Mutational analysis of a minibinder against a helix-turn-helix transcriptional regulator

The target was a helix-turn-helix transcriptional regulator from Streptosporangiales, possibly a single domain of the protein.

Target sequence: MQVTKADGRKIREKREAADLTVDELVDALTKREKITRHPDTIRNLELGHKQPGFKLLNAIARVLNVPREELLADDGAEVNA

Starting binder sequence: MTAIEYRKKILKELEKPVDEEFYIDSMTELYKLLYEGKISDKNRDYAHDELDNIAESFEAMEGNYDKELYRKEVKKILKYLEENQ

Backbone model:
């Protein structure tokens, strides 16, 4: 499994490019992906305060219609271990 | 909705079988309980993080829902909220 972390700034950028508010992204995650979260969870992901689990990250990528890799931190941000 | 009404609603939902629809519905109601407003920001933030942890745990189970674990974790949150209203 890849240890590269999600990049919250990229998540925000792709959400804004998709012309979705945080509330609209949450609604789409529930209706399309059967994943329920509070909008503050998404805000915390975008601010880098929290990391999404694998399933949530994949679902966000599908809702935003981007490859999951576009939501990941650049290689230099990966854990050194 | 009063604290008593929220508690009764959540306890009723916990008696249902835990499947995908129940999980989605009950988590939605639990988040709603936190944000409809009788809880301090500190206590709400704690309970919010615990709900997110439960959601991630259940999503990782991929259909192998442990309903007793879910009930246990939700009851902890309800007890916390009752003790900290």
């Amino acid at each position: 499994m890849q240890v590269t972390k999600a990049d919250g700034r990229k998540i925000r950028e792709k959400r804004e490019a998709a012309d979705l508010t945080v509330d609209e992204l949450v609604d789409a995650l529930t209706k399309r992906e059967k994943i329920t979260r509070h909008p503050d969870t998404i805000r915390n992901l975008e601010l880098g305060h929290k990391q999404p689990g694998f399933k949530l990250l994949n679902a966000i990528a599908r809702v935003l219609n981007v490859p999951r890799e576009e939501l990941l931190a650049d290689d230099g941000a990966e854990v050194n271990a | 909705m009063t604290a008593i009404e929220y508690r009764k609603k959540i306890l009723k939902e916990l008696e249902k079988p835990v499947d995908e629809e129940f999980y989605i519905d009950s988590m939605t109601e639990l988040y709603k309980l936190l944000y409809e407003g009788k809880i301090s920001d500190k206590n709400r933030d704690y309970a919010h993080d615990e709900l997110d942890n439960i959601a991630e745990s259940f999503e990782a189970m991929e259909g192998n829902y442990d309903k007793e674990l879910y009930r246990k974790e939700v009851k902890k949150i309800l007890k916390y909220l009752e003790e900290n209203q």

No experiments underlie these results; all structures and binding outcomes are computed predictions.

(1) The first mutant was Tyr35→Lys + Glu56→Leu. Tyr35, in binder helix 2, had rested against target His38, while Glu56, in helix 3, had only grazed target Arg37, Gln51 and Gly53. Checked in silico, the pair looked like a downgrade, and the starting sequence remained the working design. The mutant could not be placed reliably on the target. Loss of ring packing or of an acid near Arg37 may have contributed, but the two effects were not separable.

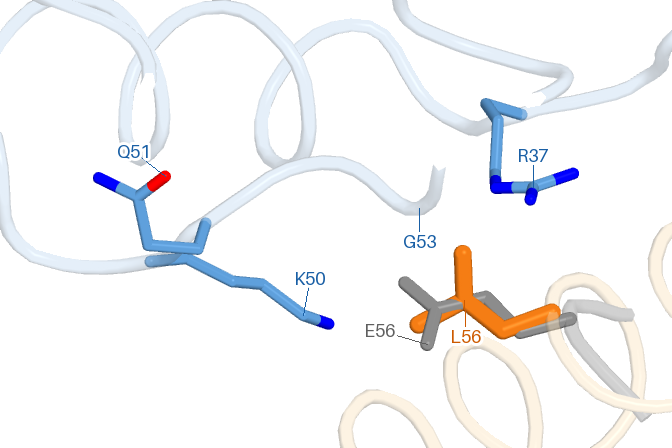
Glu56→Leu overlaid on the earlier pose near target Arg37, Lys50, Gln51 and Gly53, with the old side chain gray, the new one orange and target residues blue. The close-ups each come from a single predicted structure, whose polar contacts are dashed; some don't hold up in repeat predictions, and the text doesn't count them.

(2) Glu59→Leu replaced a helix 3 residue that had formed a salt bridge with target Arg37 and packed against target Ile35 and Lys55. The mutant's predicted binding fell below that of the working design, and it was set aside. No dependable binding mode emerged. Leucine can supply nonpolar packing but cannot pair with arginine, which suggested that the carboxylate mattered.

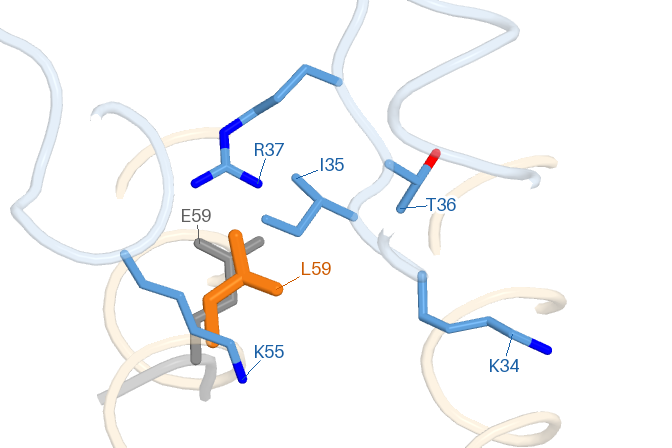
Glu59→Leu overlaid on the earlier pose, with target Lys34 through Arg37 and Lys55.

(3) Tyr31→Glu altered a helix 2 residue that had lain against Arg37 and His38 in a target loop. With this mutation, predicted binding weakened, and it was not kept. The binder's placement became uncertain. Although glutamate could in principle pair with Arg37, it lacks the broad, flat face that probably suited these two planar side chains.

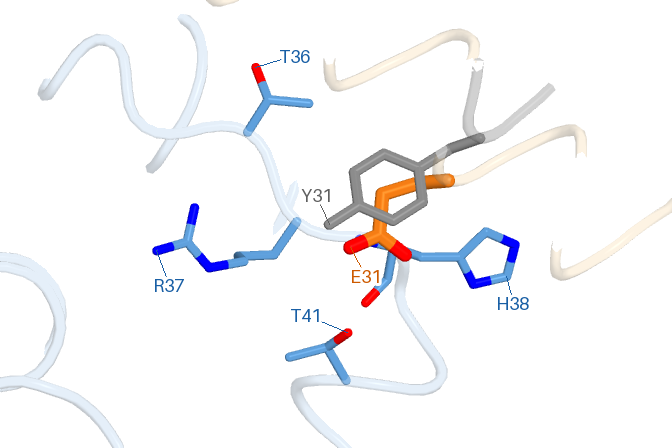
Tyr31→Glu beside target Thr36, Arg37, His38 and Thr41.

(4) Ala55→Met enlarged a helix 3 residue that had made only marginal contact with target Thr36 and Arg37. The mutation was unfavorable for modelled binding and was dropped. No well-defined complex was obtained. A longer side chain may have disturbed the fit against the loop, although there were no contacts to confirm this.

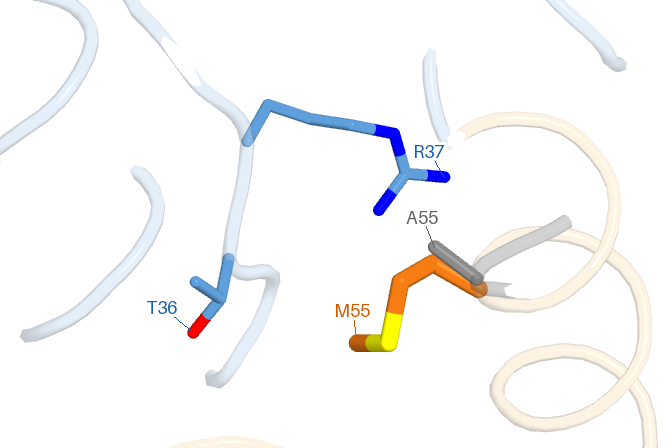
Ala55→Met beside target Thr36 and Arg37.

(5) Tyr31→Leu + Glu59→Trp changed two binder residues flanking target Arg37, one of which had packed against it while the other paired with its charge. The combination was evaluated for its effect on binding, and the prediction was unfavorable, so the working design stood. The mutant had no trustworthy pose. Removing both the ring and the salt bridge plausibly left Arg37 poorly held, but neither mutation could be blamed individually.

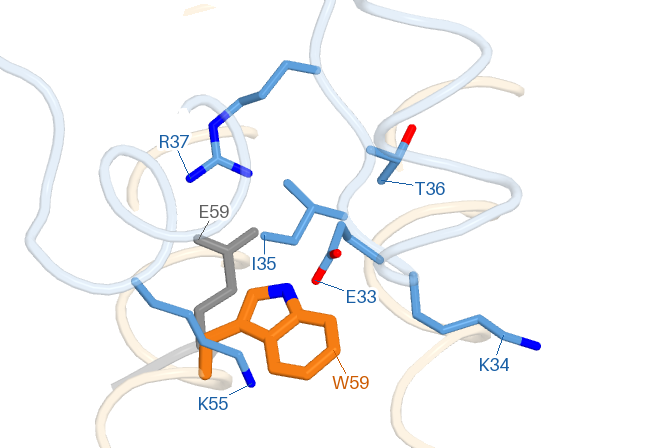
Glu59→Trp overlaid on the earlier pose, with target Glu33 through Arg37 and Lys55.

(6) Tyr35→Leu + Glu56→Met put nonpolar side chains in place of the ring against target His38 and the peripheral acid near target Arg37. The mutant was flagged as a probably looser binder than the working design and was discarded. Its orientation was unresolved. As in mutant 1, the ring and the acid were lost together, leaving the cause ambiguous.

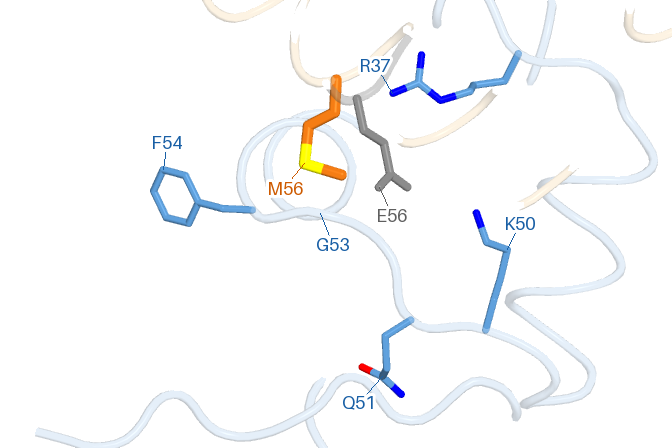
Glu56→Met near target Arg37, Lys50, Gln51, Gly53 and Phe54.

(7) Glu59→Tyr introduced an aromatic residue where glutamate had contacted target Ile35, Arg37 and Lys55. In silico it looked like a step down in binding, and it was not retained. Again no reliable complex formed. Together with mutant 2, this suggested that neither aliphatic nor aromatic bulk could replace a negative charge beside Arg37.

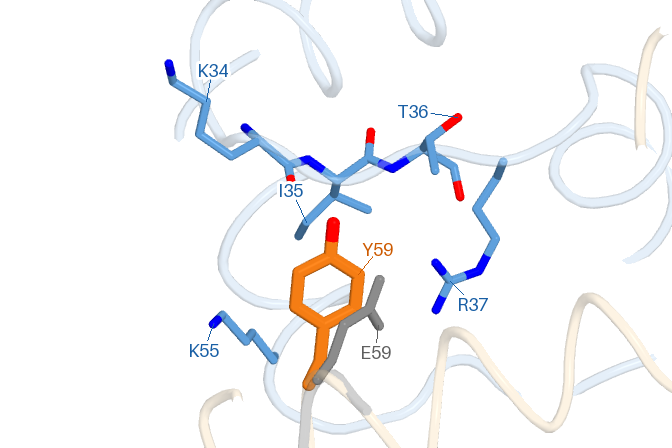
Glu59→Tyr overlaid on the earlier pose, with target Lys34 through Arg37 and Lys55.

(8) His48→Val replaced a helix 3 residue that had packed against target His38 and Asp40 and hydrogen-bonded to target Thr41. The mutant outperformed the working design in predicted binding and took its place. Val48 merely brushed Thr41, so its own contacts did not explain the gain. A smaller side chain may have let neighboring residues settle closer: in the new model, binder Tyr31 also reached target Thr36, and binder Tyr35 hydrogen-bonded to Asp40.

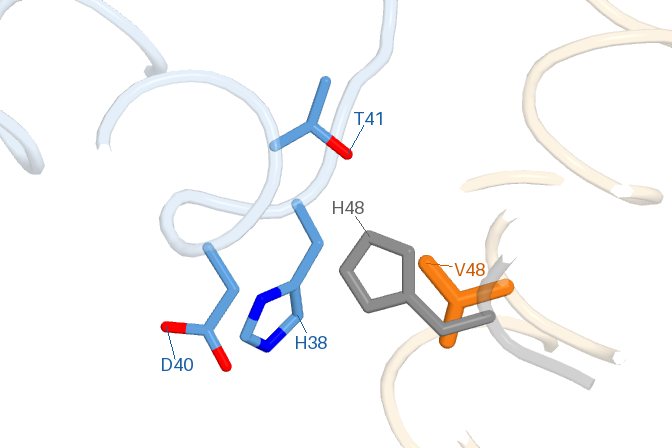
His48→Val beside target His38, Asp40 and Thr41.

(9) Met27→Gln + Tyr31→Ile changed two helix 2 residues. Met27 had packed against target Thr36, and Tyr31 had spanned Thr36, Arg37 and His38. With these mutations, modelled binding declined, and neither was kept. Gln27 still met Thr36, but Ile31 reached only His38. Binder Asp52 gained a salt bridge to Arg37, apparently without compensating. Reduced coverage of the loop was a plausible cause, though an effect of Gln27 could not be excluded.

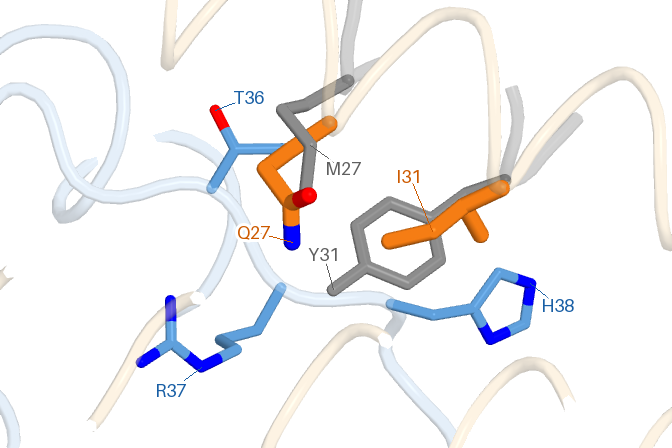
Tyr31→Ile + Met27→Gln beside target Thr36, Arg37 and His38.

(10) Tyr31→Phe + Tyr35→His altered both tyrosines facing target His38. Tyr31 had also covered Thr36 and Arg37, while Tyr35 had packed against and hydrogen-bonded to Asp40. The pair was strongly unfavorable for predicted binding and was rejected. The model gave no credible binding mode. Keeping rings at both positions was thus insufficient, perhaps because a hydroxyl group or the exact ring shape mattered.

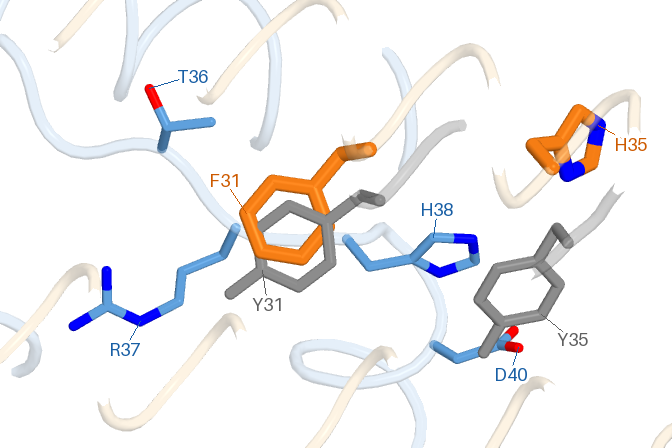
Tyr31→Phe + Tyr35→His beside target Thr36, Arg37, His38 and Asp40.

(11) Tyr35→Asn + Ala55→Tyr shortened the residue contacting target His38 and Asp40 and enlarged the one skimming Thr36 and Arg37. On evaluation, the computed effect on binding was unfavorable, and the working design was unchanged. Tyr55 packed against Thr36 and Arg37 and hydrogen-bonded to the target backbone at Lys34 and Thr36, whereas Asn35 scarcely reached His38. Binder Thr28 gained a hydrogen bond to Thr36 and Val48 packed against His38, but Glu59 lost its packing on target Ile35. A large residue could therefore fit at position 55, though possibly at a cost to its neighbors; weaker contact at position 35 was an equally possible cause.

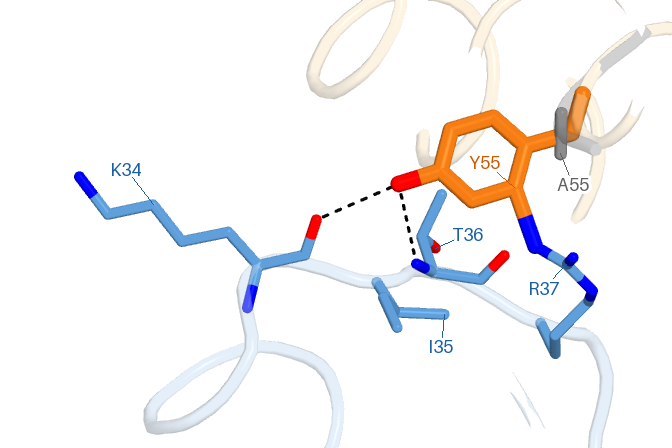
Ala55→Tyr beside target Lys34, Ile35, Thr36 and Arg37.

(12) Tyr6→Lys + Tyr35→Asp combined a mutation in helix 1, where Tyr6 had made no persistent target contact, with replacement of the ring against target His38 and Asp40. The mutant was flagged as probably tighter in the predictions and became the working design. Lys6 stayed off the interface, while Asp35 packed against His38 and hydrogen-bonded to it. Binder Val48 also packed against His38 and Ile24 against Thr36, although binder Asp45 came close to the like-charged Asp40. A short carboxylate is a good acceptor for a histidine NH, which may explain the contrast with the other residues tried at position 35. However, none was tested alone, and Lys6 may have contributed indirectly.

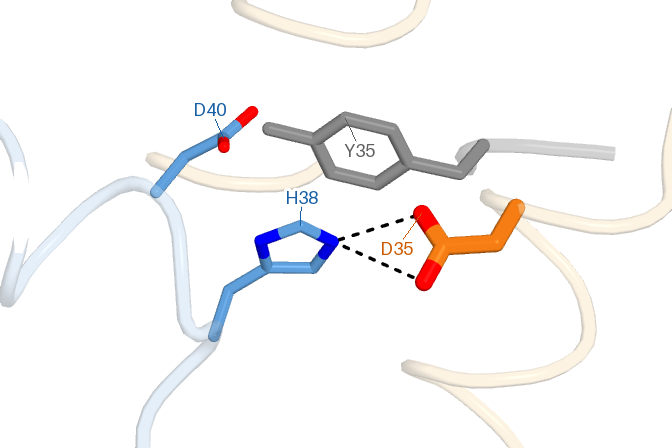
Tyr35→Asp beside target His38 and Asp40.

(13) Val48→Thr + Asp52→Ile changed two helix 3 residues. Val48 had packed against target His38, and Asp52 had contacted Arg37 and hydrogen-bonded to Thr41 in a target helix. Checked computationally, the pair looked like a major downgrade and was not adopted. Thr48 only grazed His38 and Thr41, while Ile52 kept packing on Thr41 but lost the hydrogen bond and the Arg37 contact. Binder Tyr31 gained a hydrogen bond to the Thr36 backbone, and the like-charge approach between Asp45 and Asp40 disappeared. These benefits were presumably outweighed by the lost polar anchor at 52, looser packing at 48, or both.

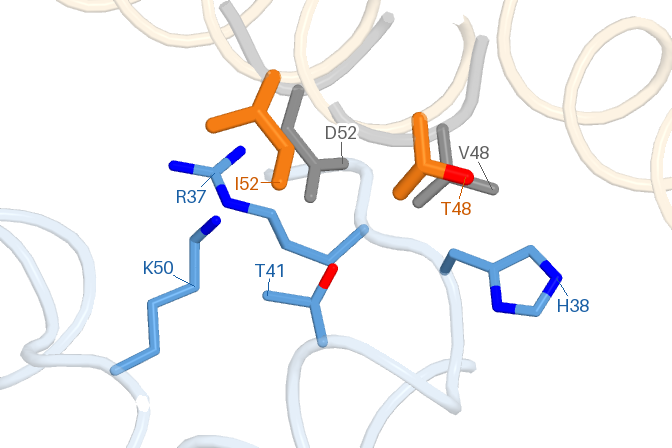
Asp52→Ile + Val48→Thr beside target Arg37, His38, Thr41 and Lys50.

(14) Glu56→Gln + Glu59→Tyr neutralized two acids near target Arg37. Glu56 had lain at the edge of contact, whereas Glu59 had formed the salt bridge and packed against Ile35. The mutant's predicted binding fell far short of the working design's, and it was discarded. No convincing pose remained. Mutant 7 pointed to the loss of Glu59 as a likely cause, with the share due to Gln56 unknown.

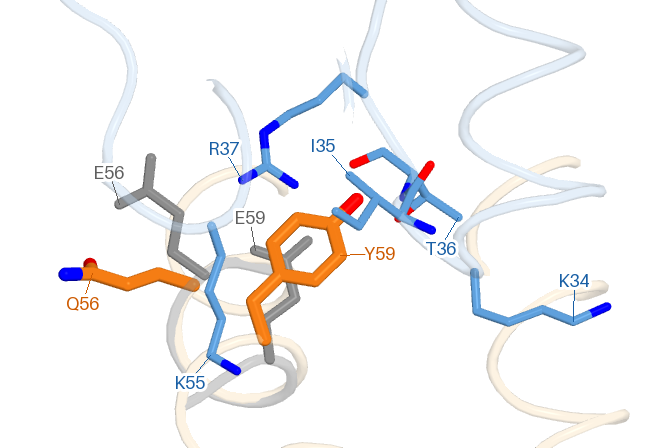
Glu59→Tyr + Glu56→Gln overlaid on the earlier pose, with target Lys34 through Arg37 and Lys55.

(15) Tyr23→Arg + Thr28→Val altered two peripheral helix 2 residues. Tyr23 had lightly touched target Thr36, and Thr28 had done the same with Thr30 and Thr36. With this pair, predicted binding improved, and both mutations entered the working design. Arg23 just reached target Lys34, and Val28 kept the same faint contacts. Elsewhere, binder Glu59 gained a hydrogen bond to the Thr36 backbone, while Ile24 lost its packing on that residue. The mutated residues' contacts did not account for the gain, which may have reflected a small shift along the loop.

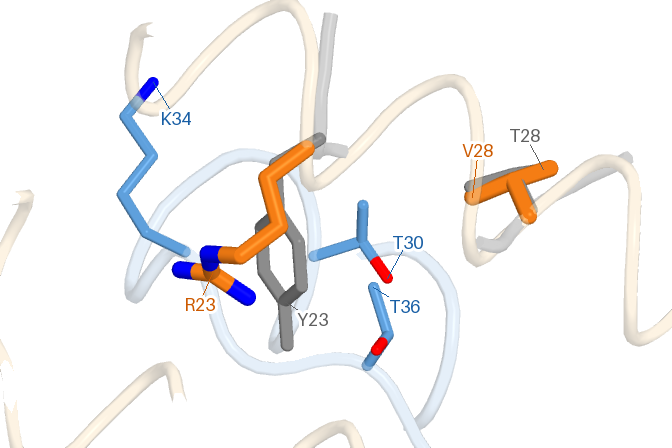
Thr28→Val + Tyr23→Arg beside target Thr30, Lys34 and Thr36.

(16) Arg44→Lys replaced a helix 3 residue that had hydrogen-bonded to target His38 and formed a salt bridge with target Asp40. The mutation was about neutral for predicted binding, and arginine was retained. Lys44 made only glancing contact with either residue. The specific bonds may have contributed little, or a positive charge near Asp40 may have sufficed.

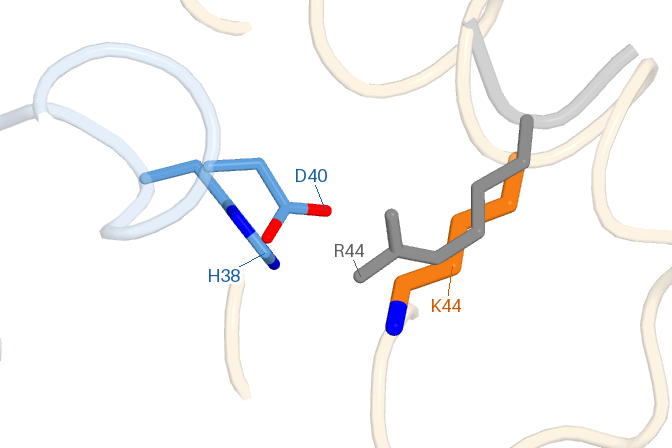
Arg44→Lys beside target His38 and Asp40.

The best design overall was mutant 15, carrying Tyr6→Lys + Tyr23→Arg + Thr28→Val + Tyr35→Asp + His48→Val. It was predicted to bind far better than the starting design, with a confidently modelled interface.

Final binder sequence: MTAIEKRKKILKELEKPVDEEFRIDSMVELYKLLDEGKISDKNRDYAVDELDNIAESFEAMEGNYDKELYRKEVKKILKYLEENQ

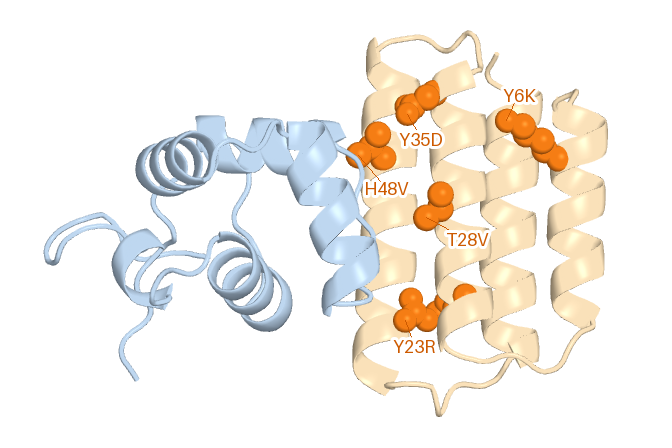
The whole final complex, with the target pale blue, the binder pale orange and side chains that differ from the start shown as orange spheres.

The predictions favored a binder whose helices 2 and 3 gripped the target loop from Lys34 to His38. The clearest preferences were a glutamate at binder position 59, paired with target Arg37, and a tyrosine at 31, lying across Thr36, Arg37 and His38. Around His38 they favored a small nonpolar residue at 48 and, on evidence from a double mutant, a short hydrogen-bonding acid at 35. Binder Asp52 bonded to target Thr41 and the His38 backbone, while the nonpolar Ile24 and Met27 covered target Lys34 and Thr36. At the rim, binder Asp49 paired with target Lys50, and either arginine or lysine served at 44 near target Asp40.

The predictions disfavored uncharged replacements for Glu59 and every tested departure from Tyr31. Mutants that enlarged Ala55, neutralized Glu56 or made Asp52 nonpolar also fared worse, although most of these carried a second mutation. Overall, the models favored matched charges and close-fitting side chains over added hydrophobic bulk.